# Substitutions in a nanobody against ribosomal protein uS15c

The target is uS15c, a protein of the small ribosomal subunit, from the green algae Mamiellales. The site of interest is a mostly helical surface with adjoining loops, where hydrophobic and charged side chains lie close together.

Target sequence: MTRPNLDDESIQMFKTGPNDTGSSSLQIALLTKRIESLTEHLLVNKKDYACQRGLRILLGQRSRLMKYLMKKDRAEYERVMDGLNLRIKSA

Starting nanobody: QVQLVESGGGLVQAGGSLRLSCAASGFTYTILLMAWYRQAPGKEREWVAAIISSKGKTKYADSVKGRFTISRDNAKNTVYLQMNSLKPEDTAVYYCYVFDEDQYWGQGTQVTVSA

Predicted starting complex, target first:
């Protein structure tokens, strides 16, 4: 099944064009939203080890997409990281 | 090297305030989740407060809502816990917790609230 509501305003800003449903930028945003939801669940369900494993998988997927986007299009990477408040600090 | 450095614990009278800090270093990516847990003698470690970095969403255990405030400085990867209206039952070792692919715990800082 597709994810609920790709028309969510908080996701729309990460589309690279009006018909974008699968870009790296959009995928990173969707993964981030799902990661946050699972993280909230784990705060009070710390022994849900299946959820912990699923969360590690999602984080790995997002990390790989972020690395890809950074190499492919640095400006877009910066836009996505800033919009999701995921900024990496460097000296 | 990943390091979590906690500070701000101590002894305070009931009704008083303390501010805990946890500075996280050694991370190459923005930390997803920063949280505080606590463990009183003879009890299990319990969640107190959390902040989820991308949206700044905060969550609190019912026992501390309205008294504790979690915040973070993303530029410094530092999380804070402002504890107001402290009660003797808040006495515990407070642990900084970070989740970023793996779980990381600080060494703990003692908070003691005297009557």
């Amino acid at each position: 099944m597709t994810r609920p509501n790709l028309d969510d305003e908080s996701i729309q800003m990460f589309k690279t064009g009006p018909n974008d449903t699968g870009s790296s930028s959009l995928q990173i945003a969707l993964l981030t939203k799902r990661i946050e939801s699972l993280t909230e669940h784990l705060l009070v369900n710390k022994k849900d080890y299946a959820c912990q494993r699923g969360l590690r998988i999602l984080l790995g997927q997002r990390s790989r997409l972020m690395k890809y986007l950074m190499k492919k299009d640095r400006a877009e990477y910066e836009r996505v990281m800033d919009g999701l408040n995921l900024r990496i600090k460097s000296a | 090297q990943v390091q979590l450095v906690e500070s701000g614990g101590g002894l305070v009278q009931a009704g008083g305030s303390l501010r805990l800090s946890c500075a996280a270093s050694g991370f190459t990516y923005t930390i997803l989740l920063m949280a505080w847990y606590r463990q009183a003698p003879g009890k299990e470690r319990e969640w107190v407060a959390a902040i989820i970095s991308s949206k700044g969403k905060t969550k609190y255990a019912d026992s501390v809502k309205g008294r504790f405030t979690i915040s973070r400085d993303n530029a410094k990867n530092t999380v804070y816990l402002q504890m107001n209206s402290l009660k003797p039952e808040d006495t515990a070792v407070y642990y900084c917790y970070v989740f970023d692919e793996d779980q990381y715990w600080g060494q703990g800082t003692q908070v003691t609230v005297s009557a």

Residues are numbered sequentially along each chain, without an antibody numbering scheme. All structures and binding outcomes here are computed, and none has been measured. Each design is built on the running best and compared with it. The first running best is the starting nanobody, which has no reliably modelled position on the target.

## A50F/E101Q

Scoring A50F/E101Q suggests poorer predicted binding to the target. The pair puts an aromatic ring in CDR2 and removes a negative charge from CDR3. Neither sequence docks convincingly, so no contacts explain the drop. The starting nanobody remains the running best.

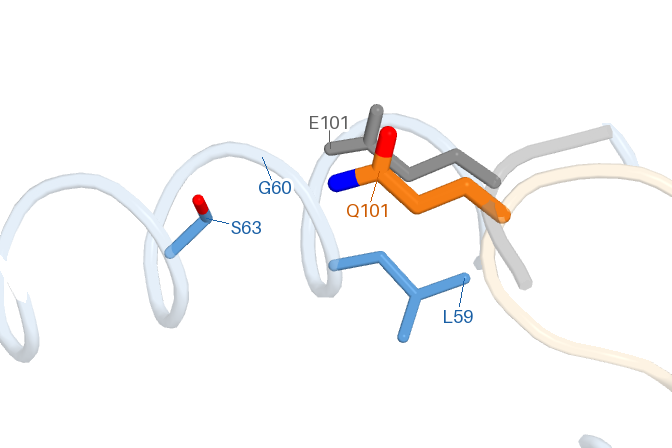
E101Q near target L59, G60 and S63, with the old side chain gray, the new one orange and target residues blue, as in all close-ups. The close-ups each come from a single predicted structure, whose polar contacts are dashed; the description keeps to bonds found in a majority of the models.

## L32M/K55N/E101Q

L32M/K55N/E101Q: no predicted change in binding. Position 32 in CDR1 stays hydrophobic, while CDR2 and CDR3 each give up a charge. The binder still has no dependable placement, so the tie says little about these positions, and the substitutions are dropped.

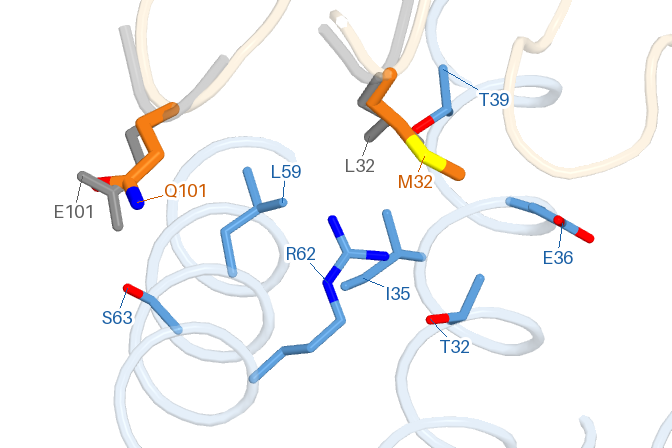
L32M and E101Q with target T32, I35, E36, T39, L59, R62 and S63.

## S54R/E101T/Q103E

If the binder takes on S54R/E101T/Q103E, its engagement with the target is predicted to be enhanced. A well-defined complex now appears. In CDR2, R54 forms a salt bridge with target E36, rests against target L84 and makes a backbone hydrogen bond to target N85. In CDR3, T101 meets target L59, while E103 finds no lasting partner.

Arginine suits its surroundings, offering a charged tip to an acid and a long stem to a leucine, although its share of the gain is not isolated. This design becomes the running best.

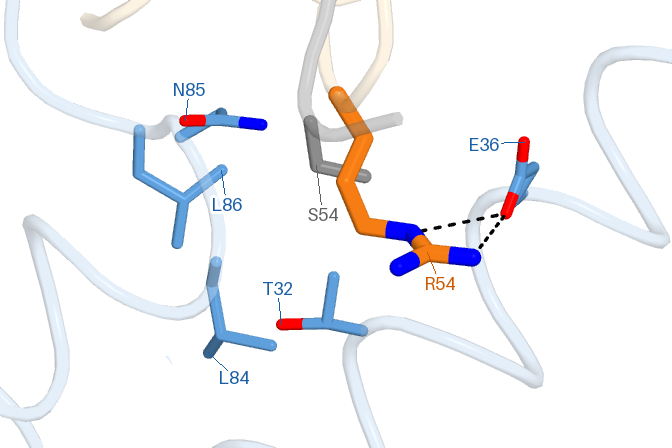
S54R with target T32, E36, L84, N85 and L86.

## A50S

If we introduce A50S, what we expect to see is looser binding. The methyl group of binder A50 lies against target L43, and with serine there the complex becomes uncertain. A hydroxyl probably pays to shed water beside a leucine that offers no hydrogen bond in return. The earlier phenylalanine design also fell short, so a small nonpolar residue may fit best. A50 stays.

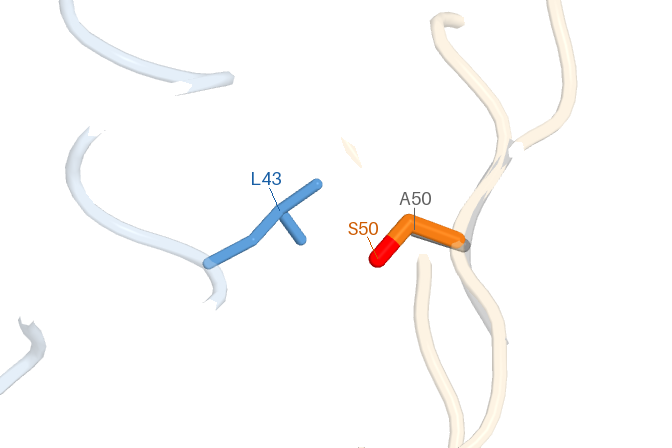
A50S beside target L43, with the variant laid onto the earlier design's pose.

## I52H/R54H/T101E

After I52H/R54H/T101E, the binder is predicted to bind about as before. In CDR2, I52 lies against target E36 and E40; H52 keeps the E36 contact and hydrogen-bonds to E40. H54 still touches target E36 and L84 but lacks arginine's salt bridge and backbone bond. E101 only grazes target R56 and L59.

Elsewhere, binder Y37 and W105 reach target K46, while binder T30 loses a hydrogen bond to target L86. Gains and losses appear to cancel, and the running best is unchanged.

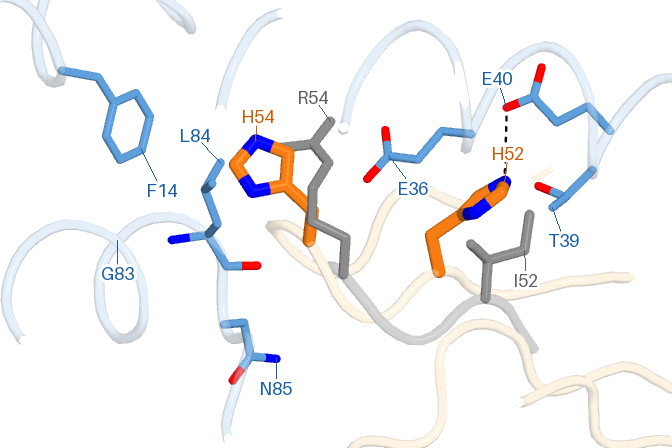
R54H and I52H with target E36, T39, E40, L84 and N85.

## F99I/D102W

The sequence containing F99I/D102W is modelled to bind the target more loosely. Binder F99 in CDR3 spreads across target T39, L55 and L59, whereas D102 has no persistent contact. The variant cannot be placed reliably. Isoleucine may cover this hydrophobic patch less well than a flat ring, though the bulky tryptophan could also be responsible. Neither is kept.

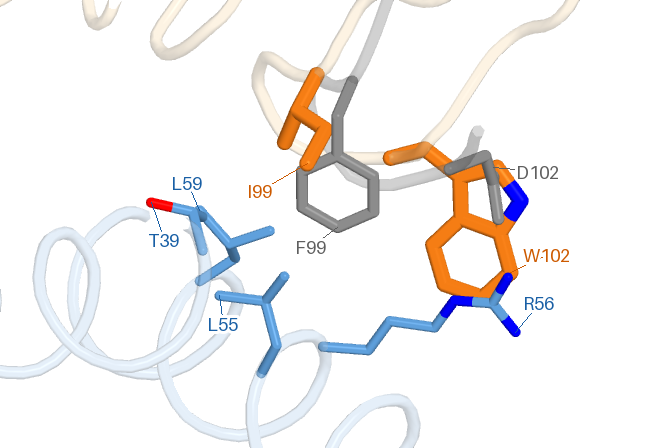
F99I and D102W with target T39, L55, R56 and L59.

## L33F/T101N

Scoring L33F/T101N suggests weaker modelled binding to the target. Binder L33 in CDR1 sits against target T39 and L43, and binder T101 against target L59. With both replaced, the docking becomes uncertain. Phenylalanine may be the wrong shape for leucine's place, and asparagine lacks threonine's methyl group. The pair is set aside.

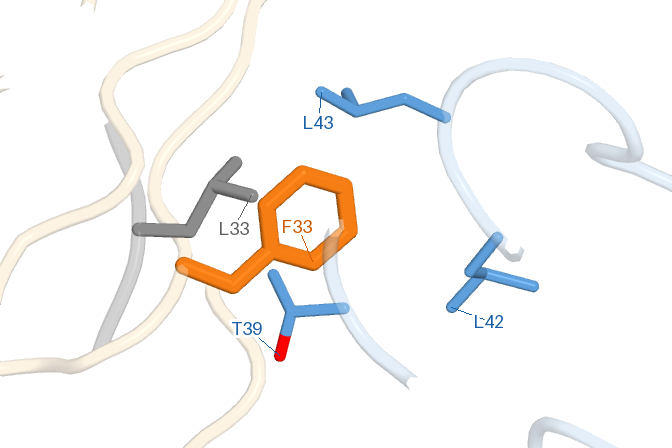
L33F with target T39, L42 and L43.

## S53M

S53M: a better binder, by prediction. In CDR2, S53 only brushes target N85, and M53 has no stable target contact at all. Instead, the binder moves. Its Y29 gains target M66 and M81, its framework W47 trades target L43 for K46, and its L33 and Y37 lose their hold on L43.

The benefit therefore seems indirect, perhaps arising from the shape of CDR2; the methionine's own contacts do not explain it. S53M joins the running best.

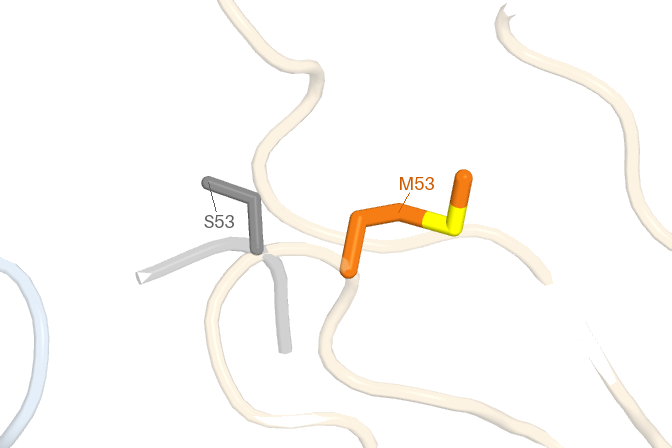
S53M, with no target residue close enough to be drawn.

## I52R/E103S

If the binder takes on I52R/E103S, its engagement with the target is expected to be preserved. In the running best, binder I52 covers target T39, E40 and L43, and binder E103 hydrogen-bonds to target Q52. R52 replaces that packing with salt bridges to target E36 and E40, while S103 loses the link to Q52.

The binder shifts, and its L32 leaves target L59 for target T32 and E36. The new charge pairs plausibly just offset what is lost, and the running best stands.

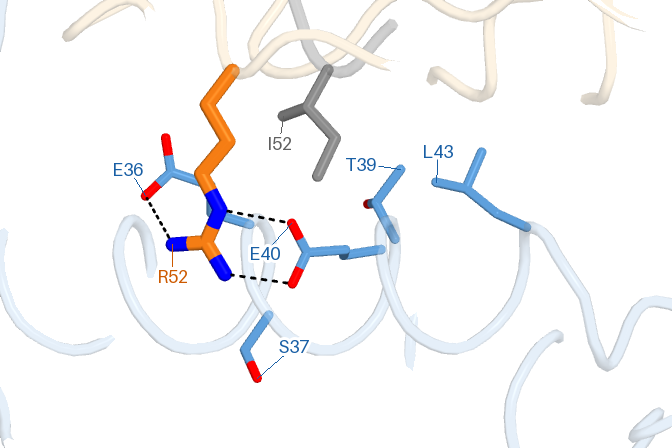
I52R with target E36, S37, T39, E40 and L43.

## L33I

If we introduce L33I, what the model predicts is much looser binding. Binder L33 now only skims target L43, whereas I33 packs against both T39 and L43. Yet the binder is displaced: its Y29 leaves target M66 and M81, and its T30 loses a backbone hydrogen bond with target L86.

Isoleucine branches closer to the backbone than leucine, which may reposition CDR1. More local contact can thus accompany a poorer interface overall. L33 stays.

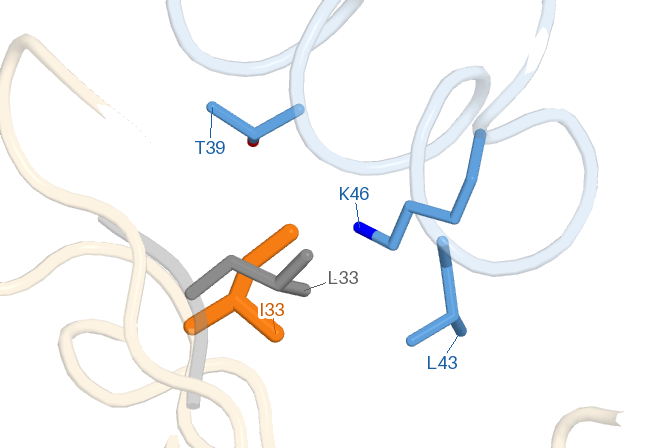
L33I with target T39, L43 and K46.

## Y29F/L32D/R54I

After Y29F/L32D/R54I, the binder is predicted to bind more loosely. In CDR1, F29 keeps target M66 but exchanges M81 for K67. Binder L32 packs against target I35 and L59; D32 keeps I35 and pairs with target R62, but gives up L59. I54 touches target T32, E36 and L84 without arginine's salt bridge or hydrogen bond.

The binder also moves, and the new charge pair apparently cannot cover the combined losses. None of these substitutions is carried forward.

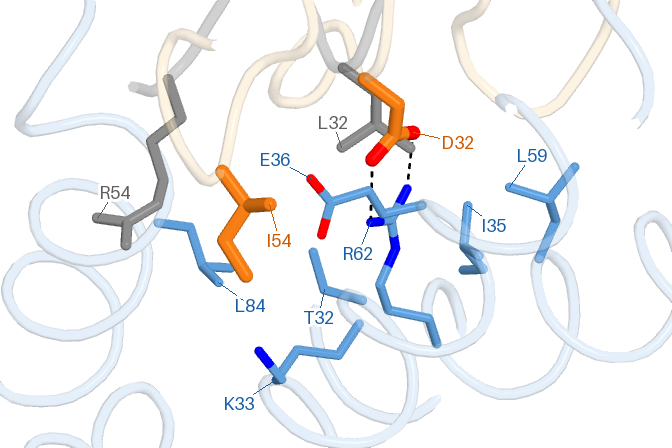
R54I and L32D with target T32, I35, E36, L59, R62 and L84, with the old binder laid onto the new pose.

## L32R/F99Y

The sequence containing L32R/F99Y is predicted to bind the target far more loosely. Both substitutions add polarity to largely hydrophobic contacts: binder L32 lies on target I35 and L59, and binder F99 on target L42, Q52 and L55. No credible complex remains. R32 might be repelled by nearby target R62, and the hydroxyl of Y99 may be hard to bury. Both original residues stay.

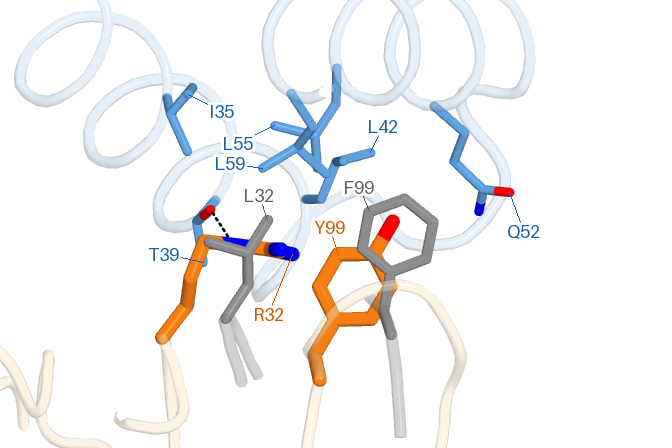
L32R and F99Y with target I35, T39, L42, Q52, L55 and L59.

## Y29M/T30W/T101V

Scoring Y29M/T30W/T101V suggests much poorer computed binding to the target. M29 loses tyrosine's packing on target M66 and M81. Binder T30 hydrogen-bonds to the backbone of target N85, L86 and R87; W30 instead leans on target M81 and L86 through I88. V101 touches target L59 but loses threonine's packing and backbone bond to target R56.

As the binder shifts, its I52 also leaves target T39 and L43. Added bulk seems a poor exchange for these contacts, and the running best holds.

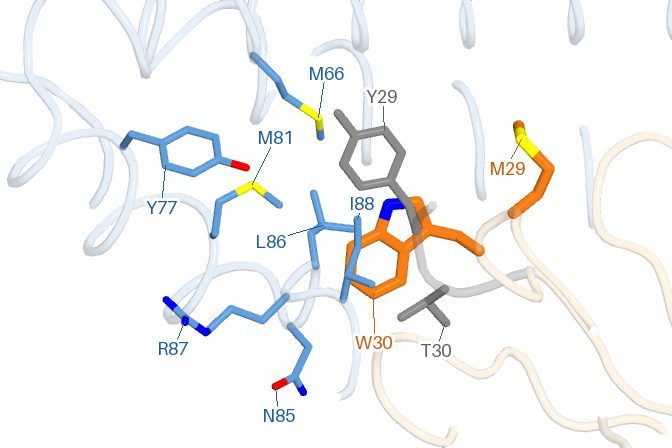
T30W and Y29M with target M66, M81, N85, L86, R87 and I88.

## T30E/D100S

T30E/D100S: a far better binder, as computed. E30 gives up threonine's hydrogen bonds to the target loop, but forms a salt bridge with target R62 and packs against target I88. In CDR3, D100 has no regular partner, and S100 lightly touches target L59. Binder Y29 moves from target M66 and M81 to L59 and S63, while binder L32 gains target L55.

Glutamate may succeed by engaging R62 while leaving L32 in its hydrophobic seat, though removing the charge at position 100 could also help. Both substitutions enter the running best.

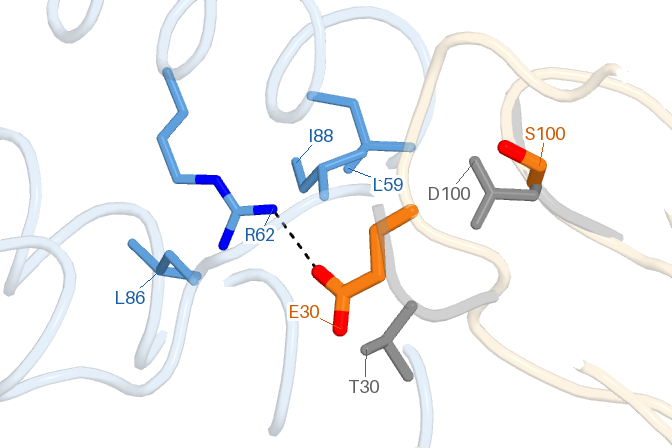
T30E and D100S with target L59, R62, L86 and I88, with the old binder laid onto the new pose.

## I52V/D102P

If the binder takes on I52V/D102P, its engagement with the target is predicted to be severely impaired. V52 retains isoleucine's partners, target T39, E40 and L43. Binder D102, however, now forms a salt bridge with target R56, and proline removes it. Neighbouring T101 loses target L59 and its backbone bond to R56, although binder F99 and S100 pick up R56.

The contacts point to lost charge and a reshaped CDR3, but the smaller valine may contribute. The pair is discarded.

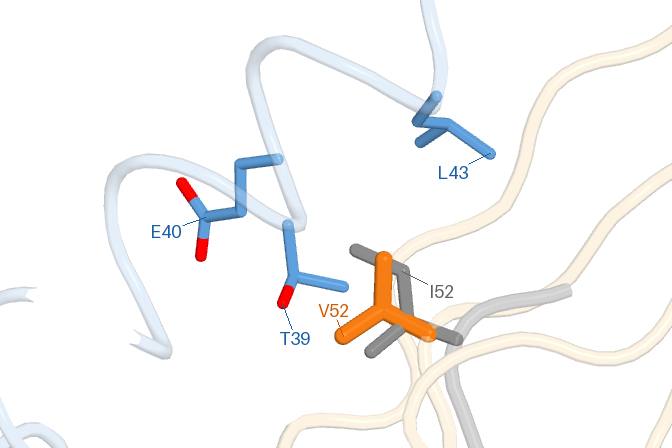
I52V with target T39, E40 and L43.

## L32S/D102E

If we introduce L32S/D102E, what we expect is far looser binding. Binder L32 nestles among target I35, L55 and L59, whereas the small, polar S32 hardly reaches target T39. E102 keeps aspartate's charge but loses the salt bridge to target R56, suggesting that side-chain length matters too. Either loss could drive the result, and neither substitution is kept.

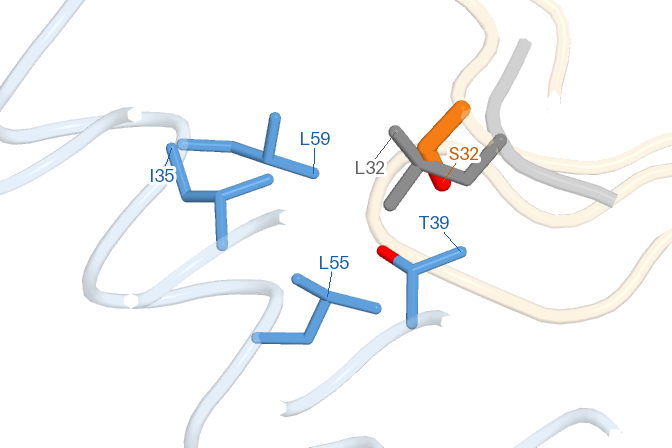
L32S with target I35, T39, L55 and L59.

## E30T/I52T/E103Q

After E30T/I52T/E103Q, the binder is expected to bind much more loosely. T30 has only glancing contact with target R62, L86 and I88, and the salt bridge is gone. T52 keeps target T39 and L43 but loses E40. Q103 still touches target Q52, without glutamate's hydrogen bond. Binder K55 also loses its salt bridge to target E36. The decline fits a role for E30, without isolating it, and the running best is retained.

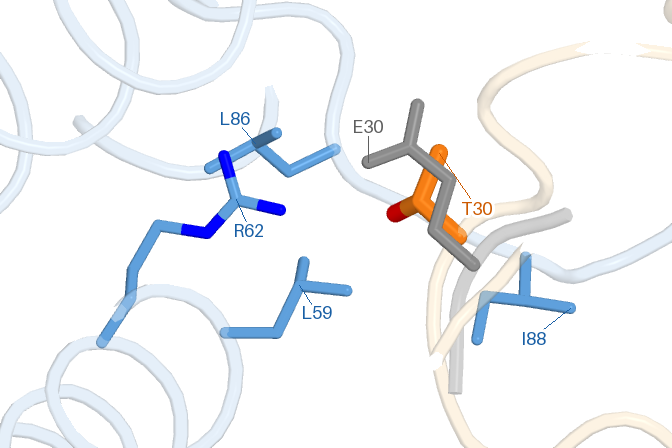
E30T with target L59, R62, L86 and I88.

## The resulting nanobody

The best design overall carries T30E/S53M/S54R/D100S/E101T/Q103E. It is predicted to bind far better than the starting nanobody, through a confidently modelled interface.

Final sequence: QVQLVESGGGLVQAGGSLRLSCAASGFTYEILLMAWYRQAPGKEREWVAAIIMRKGKTKYADSVKGRFTISRDNAKNTVYLQMNSLKPEDTAVYYCYVFSTDEYWGQGTQVTVSA

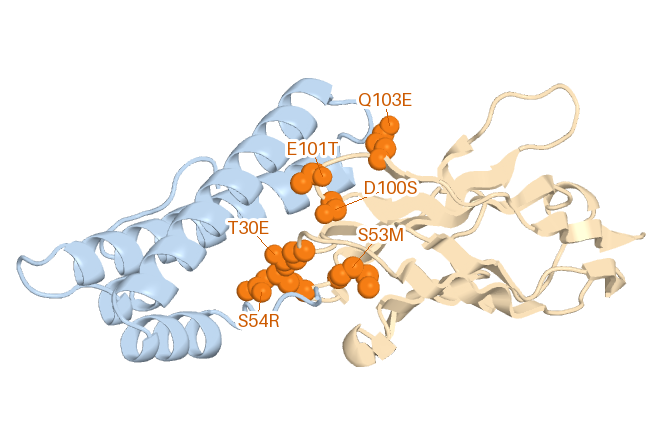
The whole final complex, with the target pale blue, the binder pale orange and side chains that differ from the start as orange spheres.

## What this target wants from a binder

The predictions favor a hydrophobic centre. Binder L32 covers target I35, L55 and L59, F99 covers target L42, Q52 and L55, and Y29 rests on target L59 and S63. Binder L33 and I52 meet target L43, and framework W47 lies against target K46. Position 52 has some latitude: designs with histidine or arginine reaching the target's glutamates hold level, while those with the shorter valine or threonine fall, always alongside other substitutions.

Around this centre, the predictions favor complementary charges. Acidic binder residues E30 and D102 pair with target R62 and R56, while basic R54, K55 and K57 face target E36 and E40. Binder T101 adds packing and a backbone bond to target R56, and E103 hydrogen-bonds to target Q52. M53 is favored despite having no steady contact.

The clearest substitutions to avoid, each tested alone, are isoleucine at binder position 33 and serine at 50. Combined substitutions also argue against charged or small polar residues at 32, and against replacing Y29, F99 or D102. Even a chemically similar replacement can cost predicted affinity when its length or branching differs.